Scientist: The surface this minibinder covers on PyrR, a bifunctional protein from Desulfarculaceae, spans a helix, a strand and several loops, mixing hydrophobic side chains with charged ones.

The target sequence is MITPASRQAPKICYNAGHIAKGIDAIARSVVAKRPDPDGLAIIGIHTGGDILLRRIIQAISRRIGRLPVVDVGLLDISFYRDDWSRLSQAPTVRATIIPFDIDERHILLVDDVIFTGRTIRAGLEAIFSLGRPASVDLAVLVDRGHRELPIQPNYVGLTLPTQLQQSVNVFLHEDPQADYALLEDAKYSV

The starting binder is SKKKLFRKIRRIMQSILKRILKKIDDDADDDDDDDDDVEEKQWKLFEIYQAIMAIIFYLIILN

The two are predicted to dock like this:
């Protein structure tokens, strides 16, 4: 029998400075591809997507010297999340709020962590159920590896090699100095 | 069509938003205020704009 001491305690793998640099890297790459980002439709995936959306838009704004005029949406796919930290609490259902026409739009889909790619697949299905975008680019703050689908982000803030049984959780706050990410052993599921 | 009407309204609202954002920038250039204060003012305006556009979208498209 393996003792409890063999399980890894949670540890901070990224502090606020790392996260700020990752968000800036995403913004830098988005502007490199789209020097005038006006007209983008930026859709964040719950949870934490609303704060991450703001951070990315503000980072873009600082690079282009003005706030870009974009449409913003939020997408709830909590039933299809790929991470192991989904636990027994009552679901916090957040509504999908995409108050604009998807057709012929260039969409920037945003998520905090990519793992197997199954969450992103669910997000793409939800978007295409609403219309036919001209393109969908993917930005993630953390790529932790272990893809099970041929889905790769166009923009990555931070790359973190992990073991399959670990989980990565990003905690973004109104005060960016309080941001951090945790790396921890998830409980095995059967 | 409802989509054509919404797109026309969005263009007008975006033009208005751009004008106000530029005025906030121009006023900050004449003032020694912190860049963080300007950034927060612009973000608040953007949130108000998004809320207004969401209401307009649901009134026109979903009714």
């Amino acid at each position: 029998m393996i003792t409890p001491a063999s399980r890894q305690a949670p540890k901070i793998c990224y502090n606020a400075g790392h996260i700020a640099k990752g968000i800036d890297a995403i913004a830098r790459s988005v502007v490199a591809k789209r020097p005038d980002p006006d007209g983008l439709a930026i859709i964040g995936i719950h949870t934490g997507g609303d704060i991450l959306l703001r951070r990315i838009i503000q980072a873009i704004s600082r690079r282009i010297g003005r706030l870009p005029v974009v449409d913003v949406g939020l997408l709830d796919i909590s039933f299809y999340r790929d991470d192991w930290s989904r636990l027994s609490q009552a679901p916090t259902v957040r509504a999908t709020i995409i108050p604009f026409d998807i057709d012929e739009r260039h969409i920037l889909l945003v998520d905090d962590v990519i793992f197997t790619g199954r969450t992103i697949r669910a997000g793409l299905e939800a978007i295409f159920s609403l219309g036919r975008p001209a393109s969908v680019d993917l930005a993630v703050l953390v790529d932790r590896g272990h893809r099970e689908l041929p889905i790769q982000p166009n923009y990555v803030g931070l790359t973190l090699p992990t073991q399959l049984q670990q989980s990565v959780n990003v905690f973004l706050h109104e005060d960016p100095q309080a941001d951090y990410a945790l790396l921890e052993d998830a409980k095995y599921s059967v | 069509s409802k989509k054509k009407l919404f797109r026309k309204i969005r263009r007008i609202m975006q033009s208005i938003l751009k004008r106000i954002l530029k005025k906030i920038d121009d006023d900050a250039d004449d003032d020694d205020d912190d860049d963080d204060d300007v950034e927060e003012k612009q973000w608040k305006l953007f949130e108000i704009y998004q809320a207004i556009m969401a209401i307009i979208f649901y009134l026109i498209i979903l009714n």

How do they meet?

Colleague: The binder's first helix forms salt bridges with target aspartates and lies against target Leu67 and Val69. Its second helix stretches from the target helix around Ile57 to the loop at Pro99. All structures here are predicted, and the outcomes are computed from them, not measured.

Scientist: Taking the best design so far as the baseline, how does F6V/Y58R fare?

Colleague: The calculation disfavors it. Binder Phe6 grazes target Pro99 and Phe100, and binder Tyr58 rests on that proline. Neither replacement keeps a steady contact, so reduced cover of this loop may be the cost.

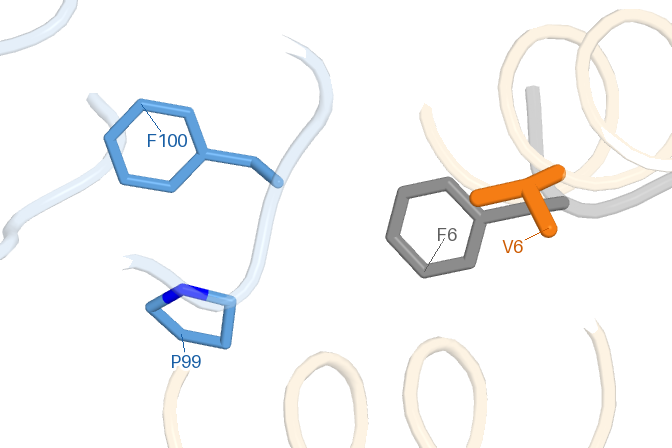
F6V near target Pro99 and Phe100, with the old side chain gray, the new one orange and target residues blue. These views use one predicted model apiece and draw its polar contacts as dashes; the description keeps to bonds found in a majority of the models.

Scientist: And W43D/A54S/F57N, in the second helix?

Colleague: It is strongly disfavored. In the baseline, Trp43 lies against target Arg54, Ile57 and Gln58, while binder Ala54 and Phe57 cover target Pro99. The mutant cannot be placed reliably, plausibly because polar groups suit those greasy surfaces poorly.

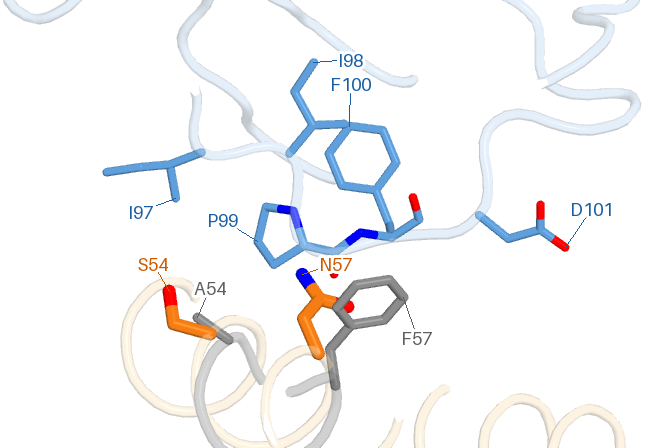
F57N and A54S overlaid on the earlier pose, near target Pro99 and Phe100.

Scientist: What about R10F/L17A, in the first helix?

Colleague: This is heavily disfavored too. Binder Arg10 normally pairs with target Asp71, and binder Leu17 touches target Val69. Losing charge and bulk could undo both, though the mutant's placement is too uncertain to tell.

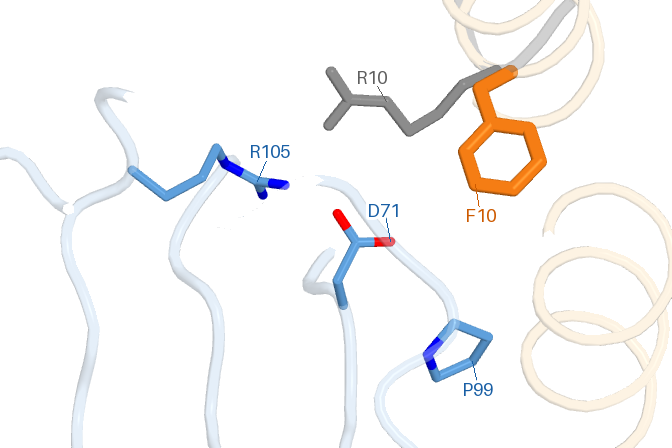
R10F overlaid on the earlier pose, near target Asp71, Pro99 and Arg105.

Scientist: What does K18R/D25N/F57Y do?

Colleague: It is favored and becomes the baseline. Like the residues they replace, Arg18 meets target Asp38 and Val69, Asn25 skims target Gly65 and Arg66, and Tyr57 covers target Pro99 and Phe100. These unchanged contacts don't explain the gain.

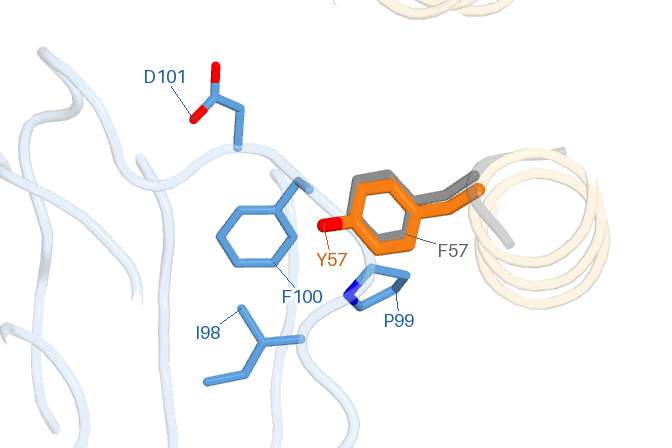
F57Y beside target Pro99, Phe100 and Asp101.

Scientist: How about R10N/Y57F?

Colleague: The calculation strongly disfavors it, and the binder sits differently. Asn10 hydrogen-bonds to the backbone of target Thr96, and Phe57 moves to target Val93. Losing the salt bridge to target Asp71 may contribute, but neither change is isolated.

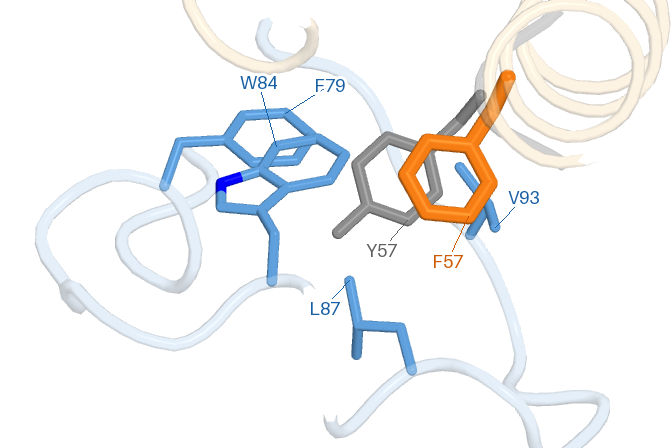
Y57F with the old binder overlaid on the new pose, near target Phe79, Trp84, Leu87 and Val93.

Scientist: And L17V/W43Q?

Colleague: It is disfavored by a wide margin, with no dependable placement. Valine has less reach toward target Val69, and glutamine lacks the broad ring that covers the target helix, so both binder helices probably lose support.

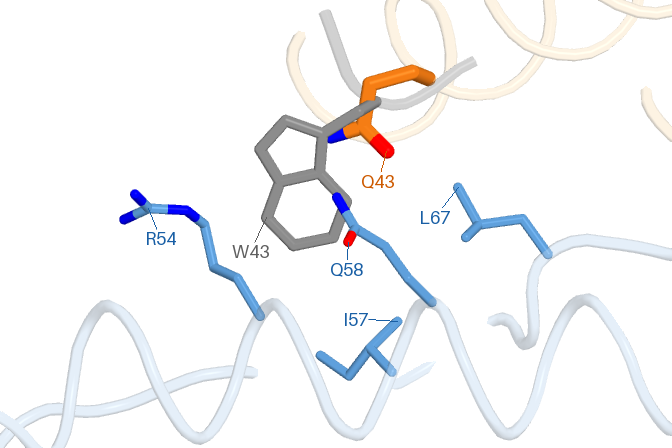
W43Q beside target Arg54, Ile57, Gln58 and Leu67.

Scientist: What happens with N25D/Q42M?

Colleague: That mutant is strongly disfavored. Binder position 25 loses its faint touch on target Gly65 and Arg66, while Met42, like the glutamine before it, only brushes target Leu67. Such small differences leave the drop unexplained.

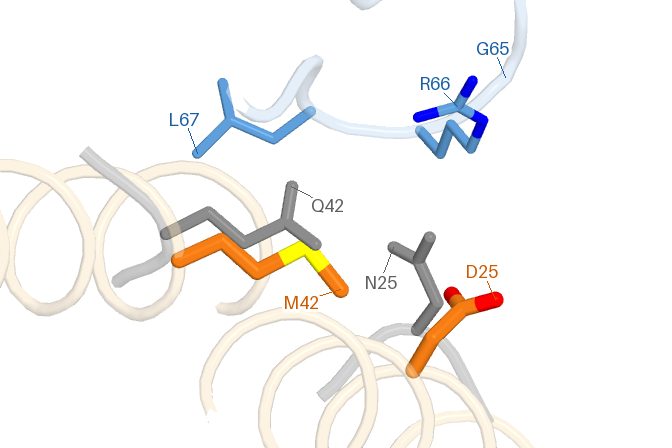
N25D and Q42M near target Gly65, Arg66 and Leu67.

Scientist: And Q42M/W43F?

Colleague: Again the calculation strongly disfavors it. Yet Phe43 keeps the tryptophan's partners and adds target Leu67, which Met42 still hardly reaches. The contacts offer no reason, but Q42M, shared with the previous mutant, is a suspect.

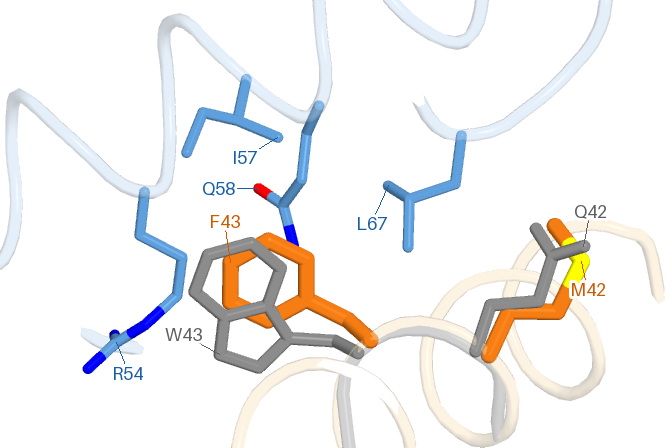
W43F and Q42M near target Arg54, Ile57, Gln58 and Leu67.

Scientist: Where does N25Q/E40K/Q50L land?

Colleague: It is disfavored. Lys40 gives up the glutamate's salt bridge to target Arg54. Leu50 still touches target Val72, but its side chain cannot hydrogen-bond to the backbone of target Val70 as glutamine does. Gln25 finds no steady partner. Any of these could matter.

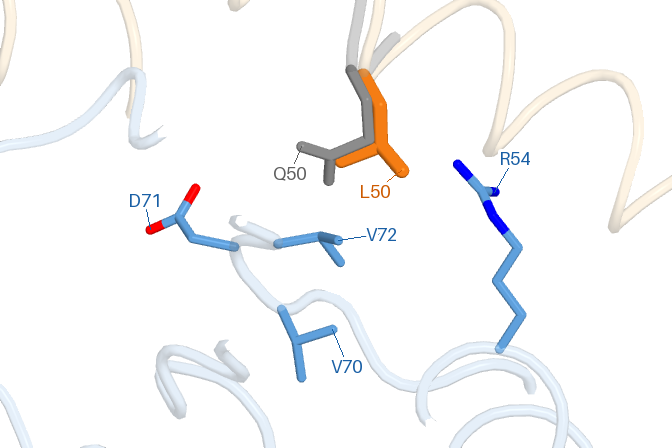
Q50L beside target Val70, Asp71 and Val72.

Scientist: What about F6Y/F46L?

Colleague: The calculation favors it, so both changes carry forward. Tyr6 settles against target Asp101, while the smaller Leu46 keeps target Leu67 and releases Val70 and Val72. Binder Arg10 trades target Asp71 for the backbone of Asp101, and binder Arg7 pairs with target Asp103. A closer fit to this acidic loop may outweigh the lost packing.

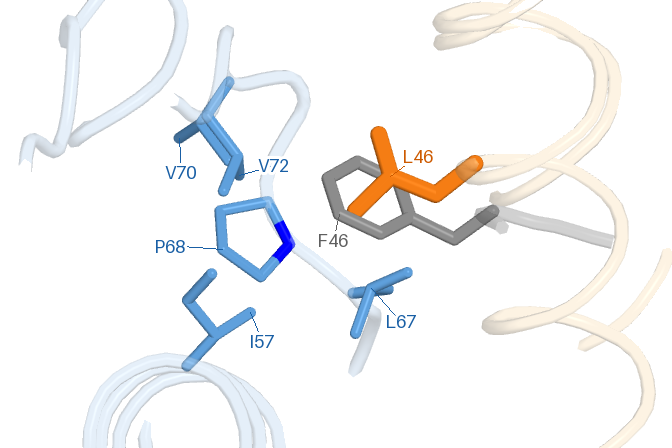
F46L among target Ile57, Leu67, Val70 and Val72.

Scientist: And L21S alone?

Colleague: It is disfavored. Serine still touches target Leu67, but a small polar group is probably a poorer partner for it than leucine. Farther along the first helix, polar links to target Asp71, Asp101 and Asp103 also disappear.

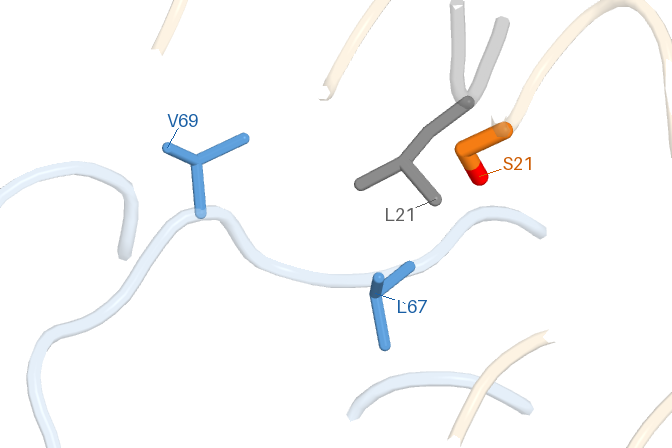
L21S beside target Leu67 and Val69.

Scientist: What does W43F do by itself?

Colleague: It comes out about level, so the baseline keeps Trp43. Phenylalanine covers target Arg54, Ile57 and Leu67 as tryptophan does, and adds Gln58, suggesting that a smaller aromatic ring suffices. That points further toward Q42M in the earlier pair, although the baseline differs.

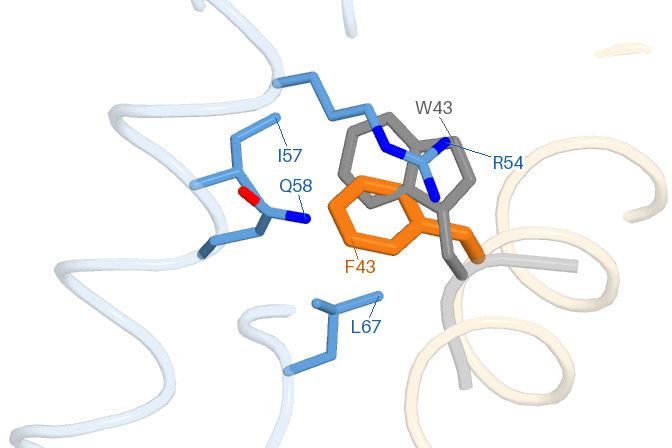
W43F against target Arg54, Ile57, Gln58 and Leu67.

Scientist: How does N25A fare?

Colleague: This change is favored and joins the baseline. By now Asn25 hydrogen-bonds to the backbone of target Gly65 and leans on Arg66, whereas alanine only skims them. Binder Gln42 gains contact with that arginine and Trp43 regains target Gln58, though binder Glu40 loses its salt bridge. The contacts are mixed, and alanine's preference for helices may help.

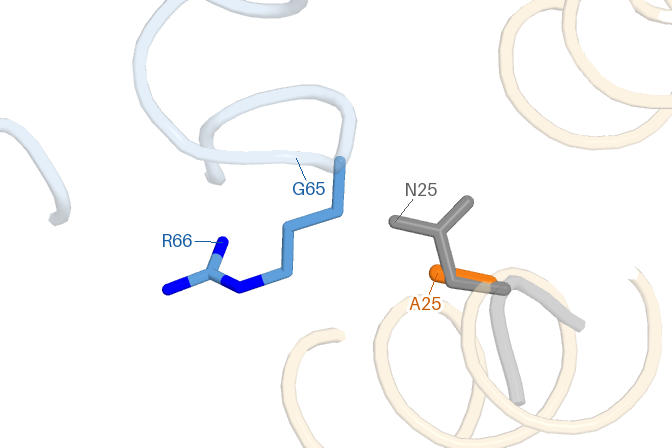
N25A beside target Gly65 and Arg66.

Scientist: And R10H/L46Y/A54V?

Colleague: It is heavily disfavored. His10 bonds to target Asp71 instead of the Asp101 backbone, and binder Gln14 loses its own bond to Asp71. Tyr46 reaches target Val70 and Val72, while Val54 stays on target Pro99. Extra bulk may disturb the fit, but no single change can be blamed.

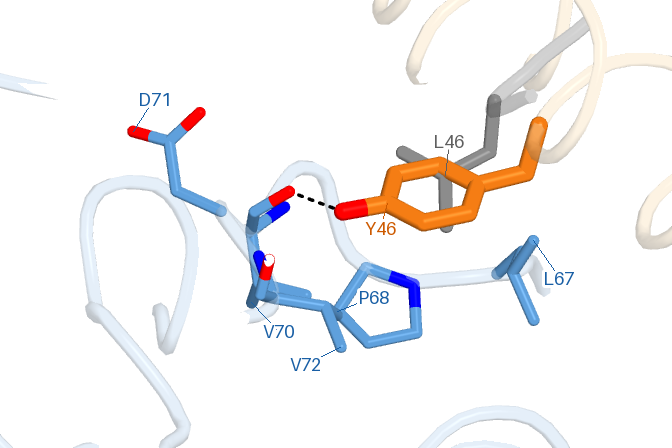
L46Y near target Leu67, Val70 and Val72.

Scientist: What about W43L/L46F?

Colleague: The calculation disfavors it sharply. Phe46 recovers target Val70 and Val72, but Leu43 touches only target Leu67, abandoning Arg54, Ile57 and Gln58. Leucine is hydrophobic, yet seems too small to replace a ring here.

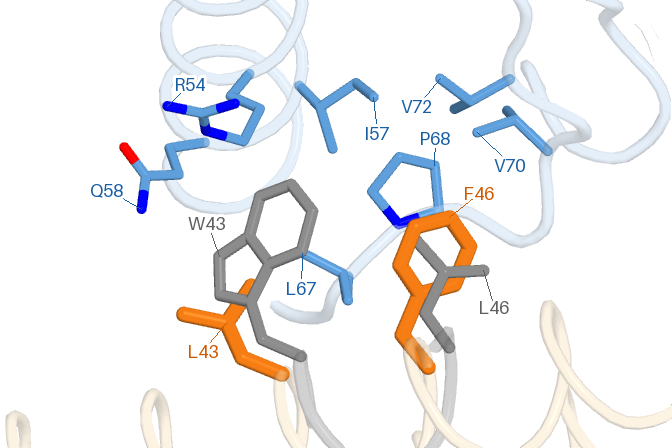
W43L and L46F among target Arg54, Ile57, Gln58, Leu67, Val70 and Val72.

Scientist: And Y57F on its own?

Colleague: It is neither favored nor disfavored, and Tyr57 stays. Both rings cover target Pro99, Phe100 and Asp101, so the hydroxyl looks dispensable. That makes R10N the likelier problem in R10N/Y57F.

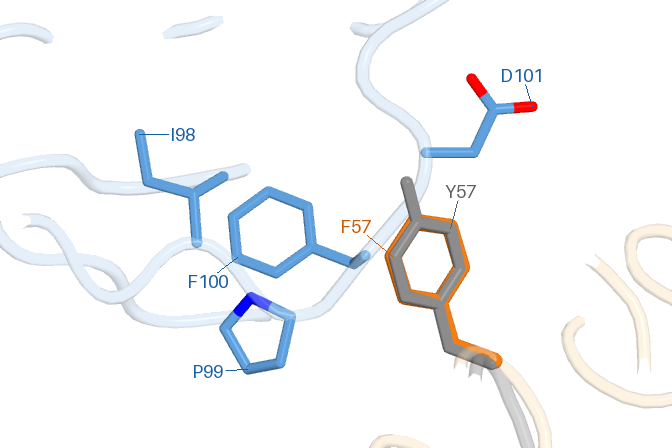
Y57F beside target Pro99, Phe100 and Asp101.

Scientist: Which design is best overall?

Colleague: The one carrying F6Y/K18R/D25A/F46L/F57Y, which the calculation strongly favors over the start and models with a confident interface.

Its sequence is SKKKLYRKIRRIMQSILRRILKKIADDADDDDDDDDDVEEKQWKLLEIYQAIMAIIYYLIILN

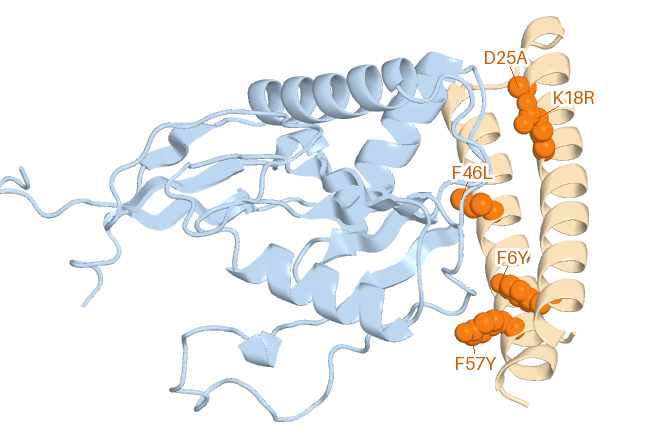
The final complex, with the target pale blue, the binder pale orange and side chains that differ from the start as orange spheres.

Scientist: So what does this target want from a binder?

Colleague: The predictions favor aromatic rings on the binder's second helix: tryptophan or phenylalanine at 43 against the target helix, and tyrosine or phenylalanine at 57 over target Pro99 and Phe100. Binder leucines at 17, 21 and 46 cover target Val69 and Leu67, with the most direct evidence for Leu21, and alanine is preferred to asparagine at 25.

Around this core, the favored design uses polar side chains. Its Lys3, Arg7 and Arg10 engage the target's Asp101 and Asp103 loop, with its Tyr6 alongside. Binder Arg18 pairs with target Asp36 and Asp38, and binder Gln42 bonds to the backbone of target Leu67.

The predictions argue against serine at 21. They also caution against nonaromatic residues at 43, methionine at 42 and replacing Arg10, though those lessons are inferred from combined changes.